# Changing a minibinder against Cas2, one mutant at a time

The target, the CRISPR-associated endonuclease Cas2 from Pseudomonadota: MAALLVTYDLNSPGQRHADLLEFLKKTFAWAKLSESSYAISTNKTPAQVFAQLKPYIDKNDQIYVLTLNRPYIGQGKKAVNDWLEQHL

The starting binder, a 93-residue miniprotein: DKEKKRKVRELGKQFRELAKKARKVPKLRDLADLLEANADLNENYEPDDEETFVLSLPGVPGITASDLKNDPEIRELYEEAIRINEETKKVLQ

Here is the predicted structure of the unmutated complex.
Amino acid sequence: MAALLVTYDLNSPGQRHADLLEFLKKTFAWAKLSESSYAISTNKTPAQVFAQLKPYIDKNDQIYVLTLNRPYIGQGKKAVNDWLEQHL
Amino acid sequence: DKEKKRKVRELGKQFRELAKKARKVPKLRDLADLLEANADLNENYEPDDEETFVLSLPGVPGITASDLKNDPEIRELYEEAIRINEETKKVLQ
């Protein structure tokens, strides 16, 4: 299992954004870092996750799937911090 | 809450003192940066039911397994950083 960051900027959000989030939350253990950034836990590689996200993304959108590793430092919700400590 | 804040602030002083020691060791500059940043978080901490902060070690750049095995100064400073951080996590729970 690895922790990945999914972070995006959708030029014309709306239903595609809602569908993307529904997919992420249904498919993976997740933590919301921001409205446009989610950490997920998965056996899949960044390339495999990216391929799963492609149906929700237009050619003009930005999206990155990055491996998360220690060390890290942060401030935010206890639940998010606990999630990161558990899955990284 | 008042006792929790006091404990967190005291641990912040320990982080800052350790950061000063670490900064004198060239391989520990990145660790020193992390410890100093964490000390700032400790010093500004206000108890909150939903908000907190975290530093997660290991993996600090510049420190190898060989360093920890073979350099007592690096090992002692790193292990003290772990100890203070684990105490802070317990207080913040």

The site is a target strand running from Tyr72 to Lys77, with loop residues Arg70 and Pro71 before it and helical Lys78, Asn81 and Glu85 after it. The binder lays its own strand alongside, joined by backbone hydrogen bonds. Every structure here, and every call on binding, comes from computation rather than measurement.

## p.Ser56Tyr + p.Leu92Asp

Binder strand residue Ser56 hydrogen-bonds to target Arg70 and Glu85 and pairs with Tyr72's backbone. Leu92, in the binder's fourth helix, grazes target Lys78. What would you expect from these changes?

Result: Expect weaker binding. The mutant cannot be placed reliably on the target. Tyrosine may crowd serine's niche, though either change could be responsible.

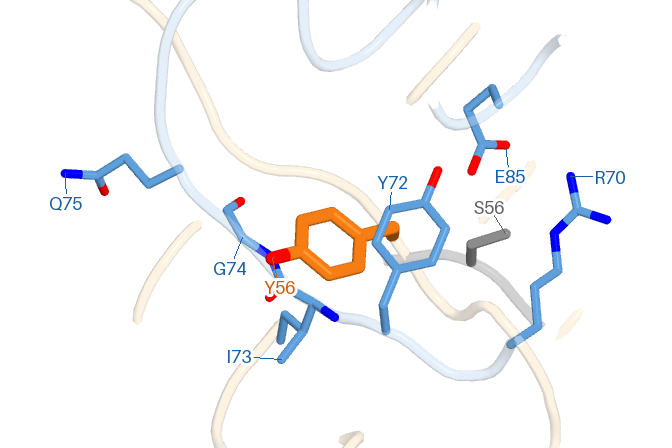
The p.Ser56Tyr change, overlaid on the earlier pose near Arg70, Tyr72 and Glu85, with the old side chain gray, the new one orange and target residues blue. These views use one predicted model apiece and draw its polar contacts as dashes; the text goes by what most predictions agree on, which may be fewer bonds.

## p.Leu34Lys

Leu34, in the binder's second helix, rests against target Pro71. Is lysine likely to hurt the interaction?

Result: Yes, it is predicted to hurt. No dependable binding geometry emerges, perhaps because a charged side chain makes a poor cover for proline's nonpolar ring.

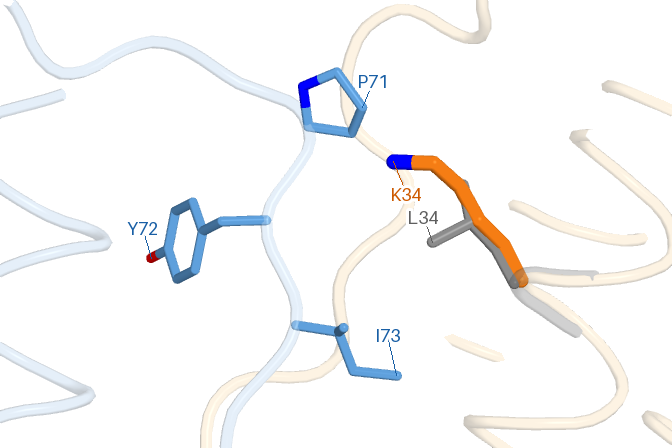
The p.Leu34Lys change, overlaid on the earlier pose beside target Pro71, Tyr72 and Ile73.

## p.Pro58Glu

Binder loop residue Pro58 only brushes target Arg70 and Pro71. Which binds more tightly, this mutant or the starting design?

Result: The mutant, by prediction, and it becomes the best design so far. Glu58 lies against Arg70 and forms a salt bridge, the likely source of the gain. Binder Leu34 and Asn38 also reach target Ile73, and binder Val54 meets Gly74, while Ser56 loses its hydrogen bond to Glu85.

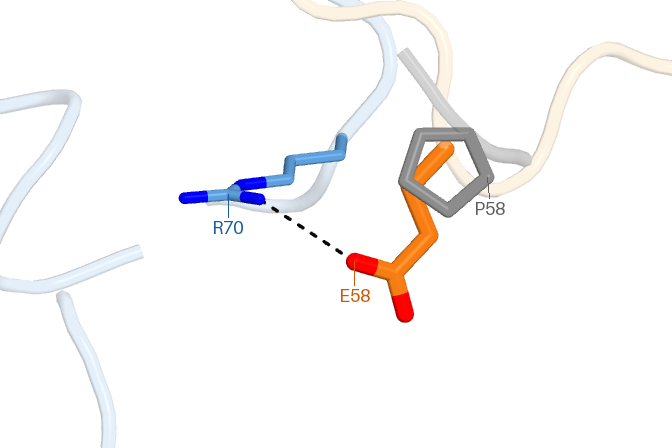
The p.Pro58Glu change beside target Arg70.

## p.Gln93Glu

Gln93, the binder's last residue, skims target Lys78. What's the verdict on glutamate here?

Result: Indifferent, with no real change predicted, so Gln93 stays. Glu93 finds no lasting partner. A chain end may be too mobile to hold a salt bridge.

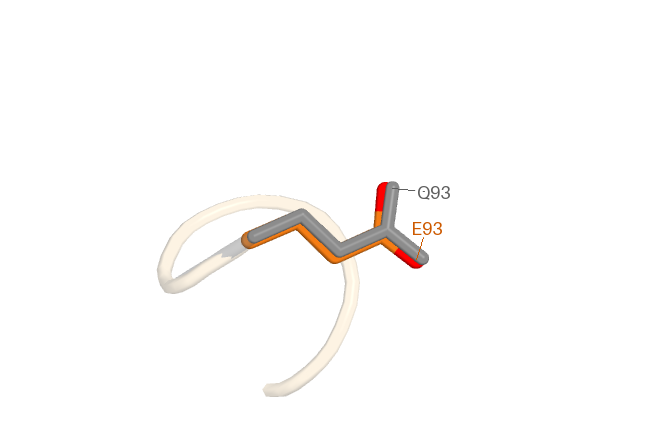
The p.Gln93Glu change, with no target residue near enough to draw.

## p.Glu50His + p.Glu58Lys

Binder loop residue Glu50 forms a salt bridge with target Lys77 and a backbone hydrogen bond with Lys78. Glu58 bridges to target Arg70. What should we expect from replacing both?

Result: Probably weaker binding, so both glutamates stay. His50 makes only glancing contact, and Lys58 still touches Arg70 but brings a like charge. Losing the salt bridges plausibly explains the drop, though the share of each is unknown.

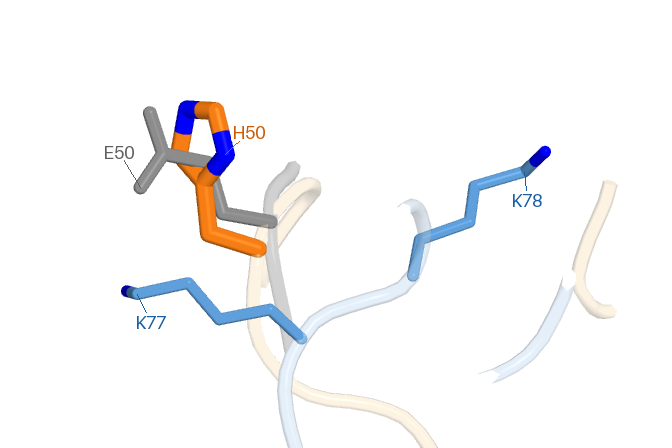
The p.Glu50His change near target Lys77 and Lys78.

## p.Glu51Trp + p.Thr52Gly

On the binder strand, Glu51 forms a salt bridge with target Lys77, while Thr52 pairs with Gly76's backbone and touches Lys78. Are these changes likely to hurt?

Result: No, they are predicted to help, and both enter the best design so far. Trp51 lies against Gly76 and Lys77, and Gly52 keeps the backbone pairing. Binder Asp48 gains a backbone hydrogen bond to Lys78, while Glu50 loses its bridge to Lys77. A broad ring against lysine's hydrocarbon stem may outweigh the lost charge pairs, or glycine may allow a closer fit.

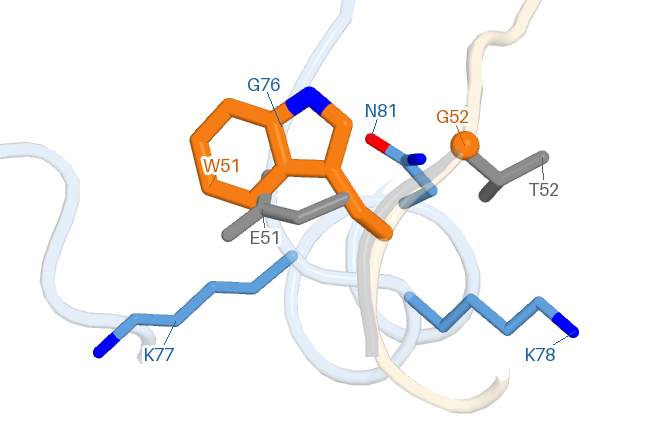
The p.Glu51Trp + p.Thr52Gly changes among target Gly76, Lys77, Lys78 and Asn81.

## p.Ala37Leu + p.Leu55Phe

Ala37, in the binder's second helix, lightly touches target Ile73, and strand residue Leu55 sits against it. Which binds more tightly, this mutant or the best design so far?

Result: The best design so far, by a wide predicted margin. The mutant has no trustworthy placement. Two larger side chains may overfill the space around Ile73.

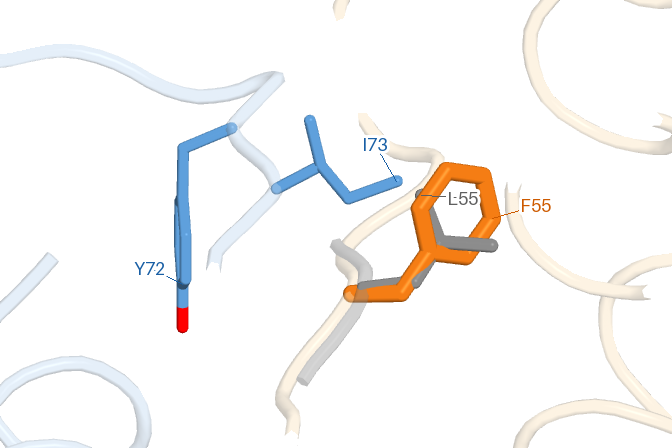
The p.Leu55Phe change beside target Tyr72 and Ile73.

## p.Val54Thr + p.Leu92Tyr

Binder strand residue Val54 contacts target Tyr72, Gly74, Asn81 and Glu85, pairing with Gly74's backbone. Leu92 now has a backbone hydrogen bond to target Lys78. What's the verdict?

Result: Favorable, with stronger predicted binding, and both changes carry forward. Thr54 keeps valine's contacts except Glu85, and Tyr92 keeps the bond to Lys78. Binder Gly52 gains a backbone hydrogen bond to Asn81, while binder Leu41 loses contact with Gln75. Threonine's strand-friendly shape and hydroxyl may suit this partly polar patch, but neither change is tested alone.

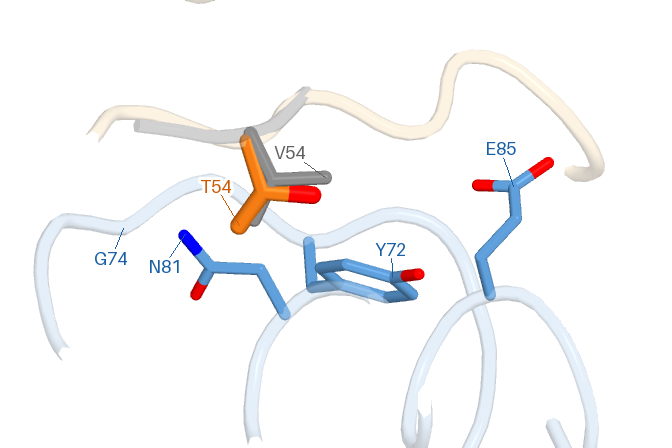
The p.Val54Thr change among target Tyr72, Gly74, Asn81 and Glu85.

## p.Asn38Tyr + p.Glu50Asp

Asn38, in the binder's second helix, leans on target Ile73, and Glu50 bonds backbone to backbone with target Lys78. What would you expect here?

Result: Expect roughly unchanged binding, and neither change is kept. Both contacts survive, which suggests that position 38 has some room and that the backbone bond works with either acid.

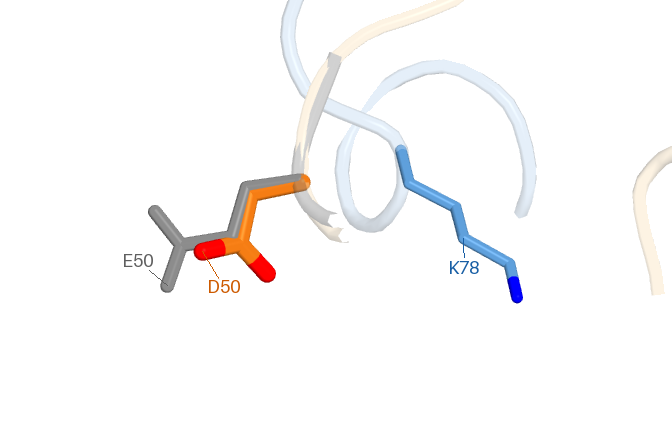
The p.Glu50Asp change beside target Lys78.

## p.Ala37Leu + p.Asp48Glu

Binder Ala37 grazes target Ile73, and loop residue Asp48 has a backbone hydrogen bond to target Lys78. Is lengthening both likely to hurt?

Result: Yes, the predicted loss is large, and the pair is dropped. Leu37 presses on Ile73, but Glu48 holds no steady contact, and binder Leu34 and Pro61 both leave target Pro71. The added bulk at 37 may lever the binder away, although the lost loop bond could also matter.

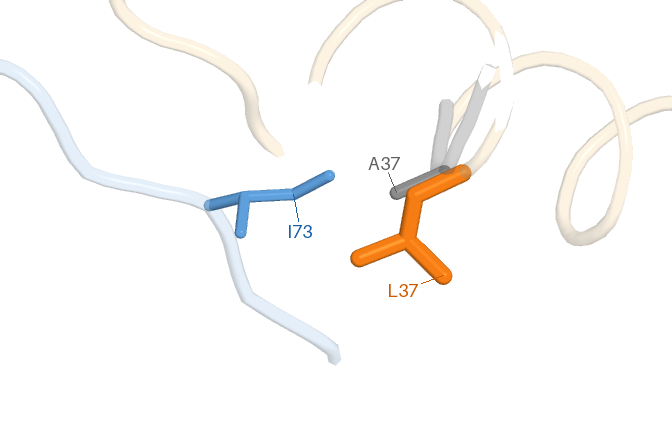
The p.Ala37Leu change beside target Ile73.

## p.Asn38Asp + p.Trp51Glu

Binder Asn38 touches target Ile73, and Trp51 covers target Gly76 and Lys77. Does this mutant or the best design so far bind more tightly?

Result: The best design so far is predicted to bind much more tightly. Glu51 touches Gly76 without regaining its original salt bridge, and binder Asp48 and Tyr92 lose their bonds to Lys78. Asp38 still meets Ile73. Losing the ring and placing a charge against a nonpolar residue could each be costly.

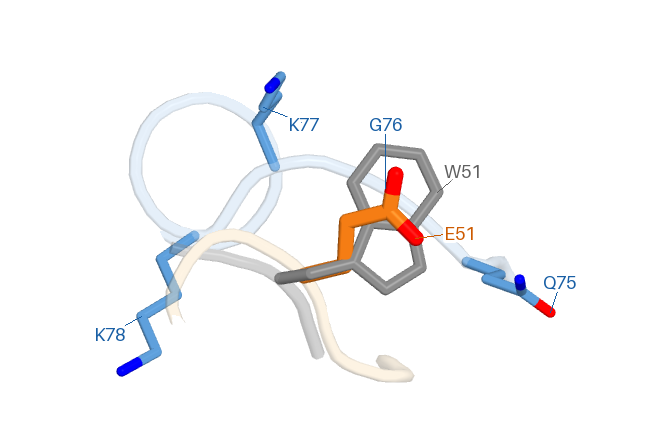
The p.Trp51Glu change near target Gln75, Gly76, Lys77 and Lys78.

## p.Asp48Pro + p.Leu55Phe

Binder Asp48 hydrogen-bonds to target Lys78, and Leu55 nestles against target Ile73. What's the verdict on this pair?

Result: Unfavorable, with far weaker predicted binding, so it is set aside. How the mutant would dock is uncertain. Proline could distort the loop, and phenylalanine may fit poorly against Ile73.

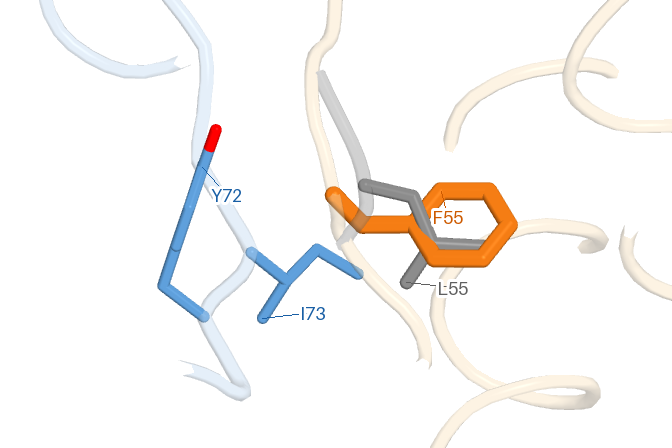
The p.Leu55Phe change next to target Tyr72 and Ile73.

## p.Leu55Phe + p.Ser56Lys

Binder Leu55 contacts target Ile73, while Ser56 hydrogen-bonds to target Arg70 and pairs with Tyr72. What should we expect from changing these neighbors?

Result: Expect much weaker binding, and neither is adopted. No convincing complex emerges. Lysine would bring bulk and positive charge beside Arg70. Every mutant with Phe55 fares badly, which casts suspicion on it, though it never appears alone.

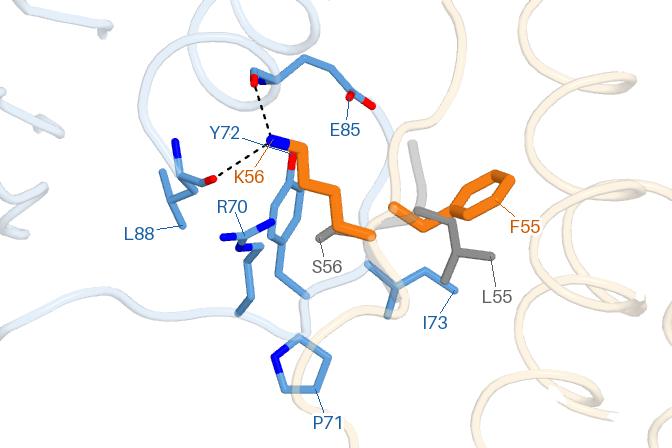
The p.Leu55Phe + p.Ser56Lys changes near target Arg70, Tyr72, Ile73 and Glu85.

## p.Glu58Tyr + p.Val60Lys

In the binder's loop, Glu58 bridges to target Arg70 and Val60 rests on target Pro71. Are these changes likely to hurt?

Result: Yes, the prediction is much worse, and both are discarded. The mutant's position on the target is unresolved. Tyrosine cannot form the salt bridge, and lysine near Pro71 may be as unwelcome here as at position 34.

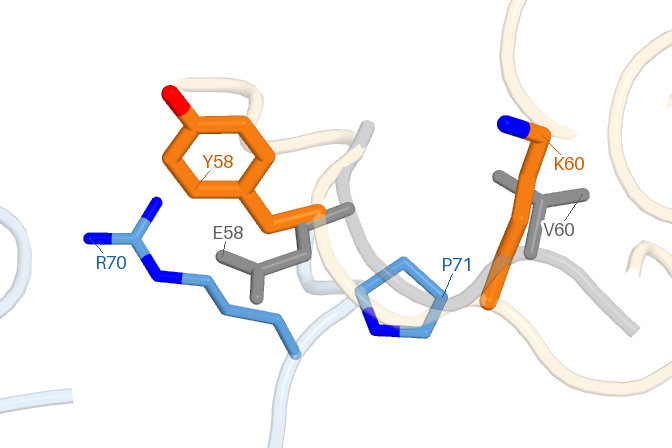
The p.Glu58Tyr + p.Val60Lys changes beside target Arg70 and Pro71.

## p.Ala37Gly

Binder Ala37 sits at the fringe of target Ile73. Which binds more tightly, the glycine mutant or the best design so far?

Result: The best design so far, according to the prediction. Gly37 still grazes Ile73, so the contacts don't explain the drop. Glycine may destabilize the helix.

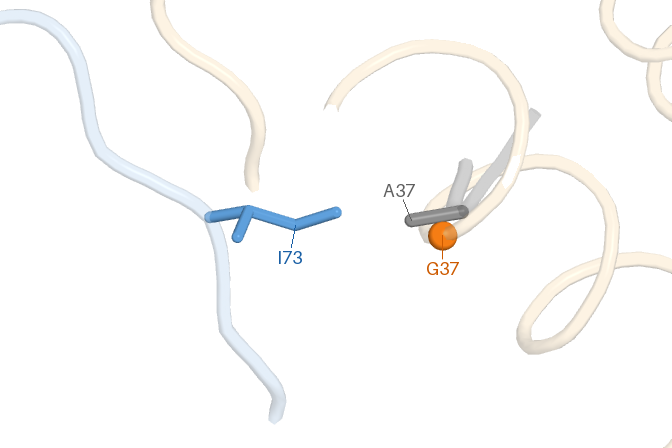
The p.Ala37Gly change beside target Ile73.

## p.Ala37Phe + p.Ser56Ile

Binder Ala37 brushes target Ile73, and Ser56 sits against target Arg70 and Tyr72, hydrogen-bonding to both. What's the verdict?

Result: Unfavorable, with a large predicted loss, so neither is kept. No reliable arrangement is found. Both positions may be cramped, and isoleucine lacks serine's hydrogen-bonding hydroxyl.

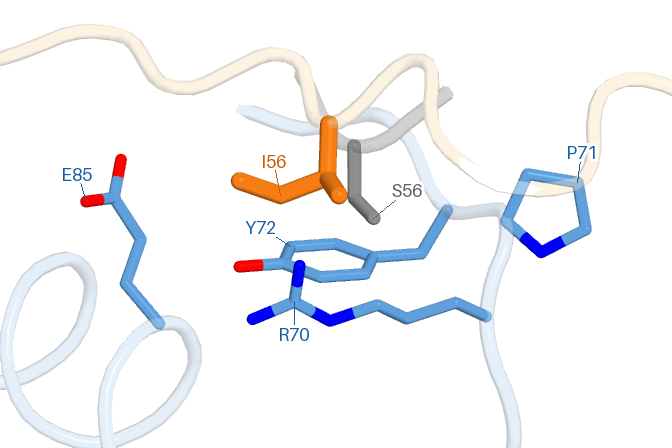
The p.Ser56Ile change among target Arg70, Pro71, Tyr72 and Glu85.

## The final design

The best design overall carries p.Glu51Trp + p.Thr52Gly + p.Val54Thr + p.Pro58Glu + p.Leu92Tyr. It is predicted to bind far better than the start, with a confidently modelled interface.

Its sequence: DKEKKRKVRELGKQFRELAKKARKVPKLRDLADLLEANADLNENYEPDDEWGFTLSLEGVPGITASDLKNDPEIRELYEEAIRINEETKKVYQ

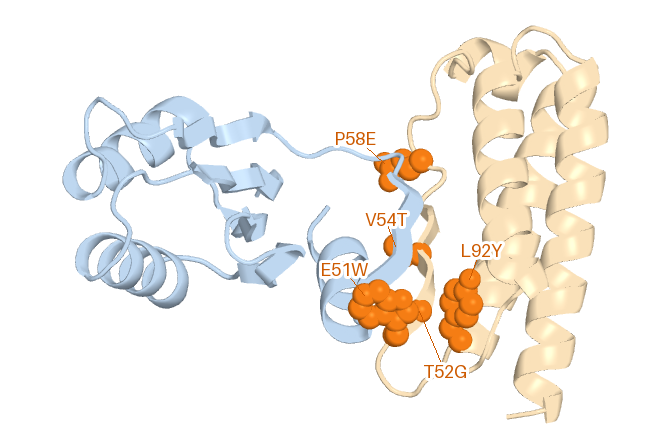
The final complex, with the target pale blue, the binder pale orange and the changed side chains as orange spheres.

## What this target wants

The predictions favor a paired strand, with binder positions 52, 54 and 56 bonded to the backbones of target Gly76, Gly74 and Tyr72. Along it they prefer tryptophan at 51 over target Lys77 together with glycine at 52, threonine at 54 together with Tyr92 in the fourth helix, and small, polar serine at 56. Glutamate at 58, facing target Arg70, is the one gain traced to a single change.

Around target Pro71 and Ile73, the predictions favor moderate nonpolar side chains: binder Leu34, Leu55, Val60 and Pro61, with alanine at 37. Binder Asp48, Glu50 and Tyr92 hold target Lys78 through hydrogen bonds involving backbone, and binder Lys89 pairs with target Glu85.

The predictions argue against lysine at 34 and glycine at 37. With less certainty, because these changes come in pairs, they also disfavor bulk at 37, 55 or 56, positive charge at 58 or 60, an acid at 38, and replacing Asp48 or Trp51.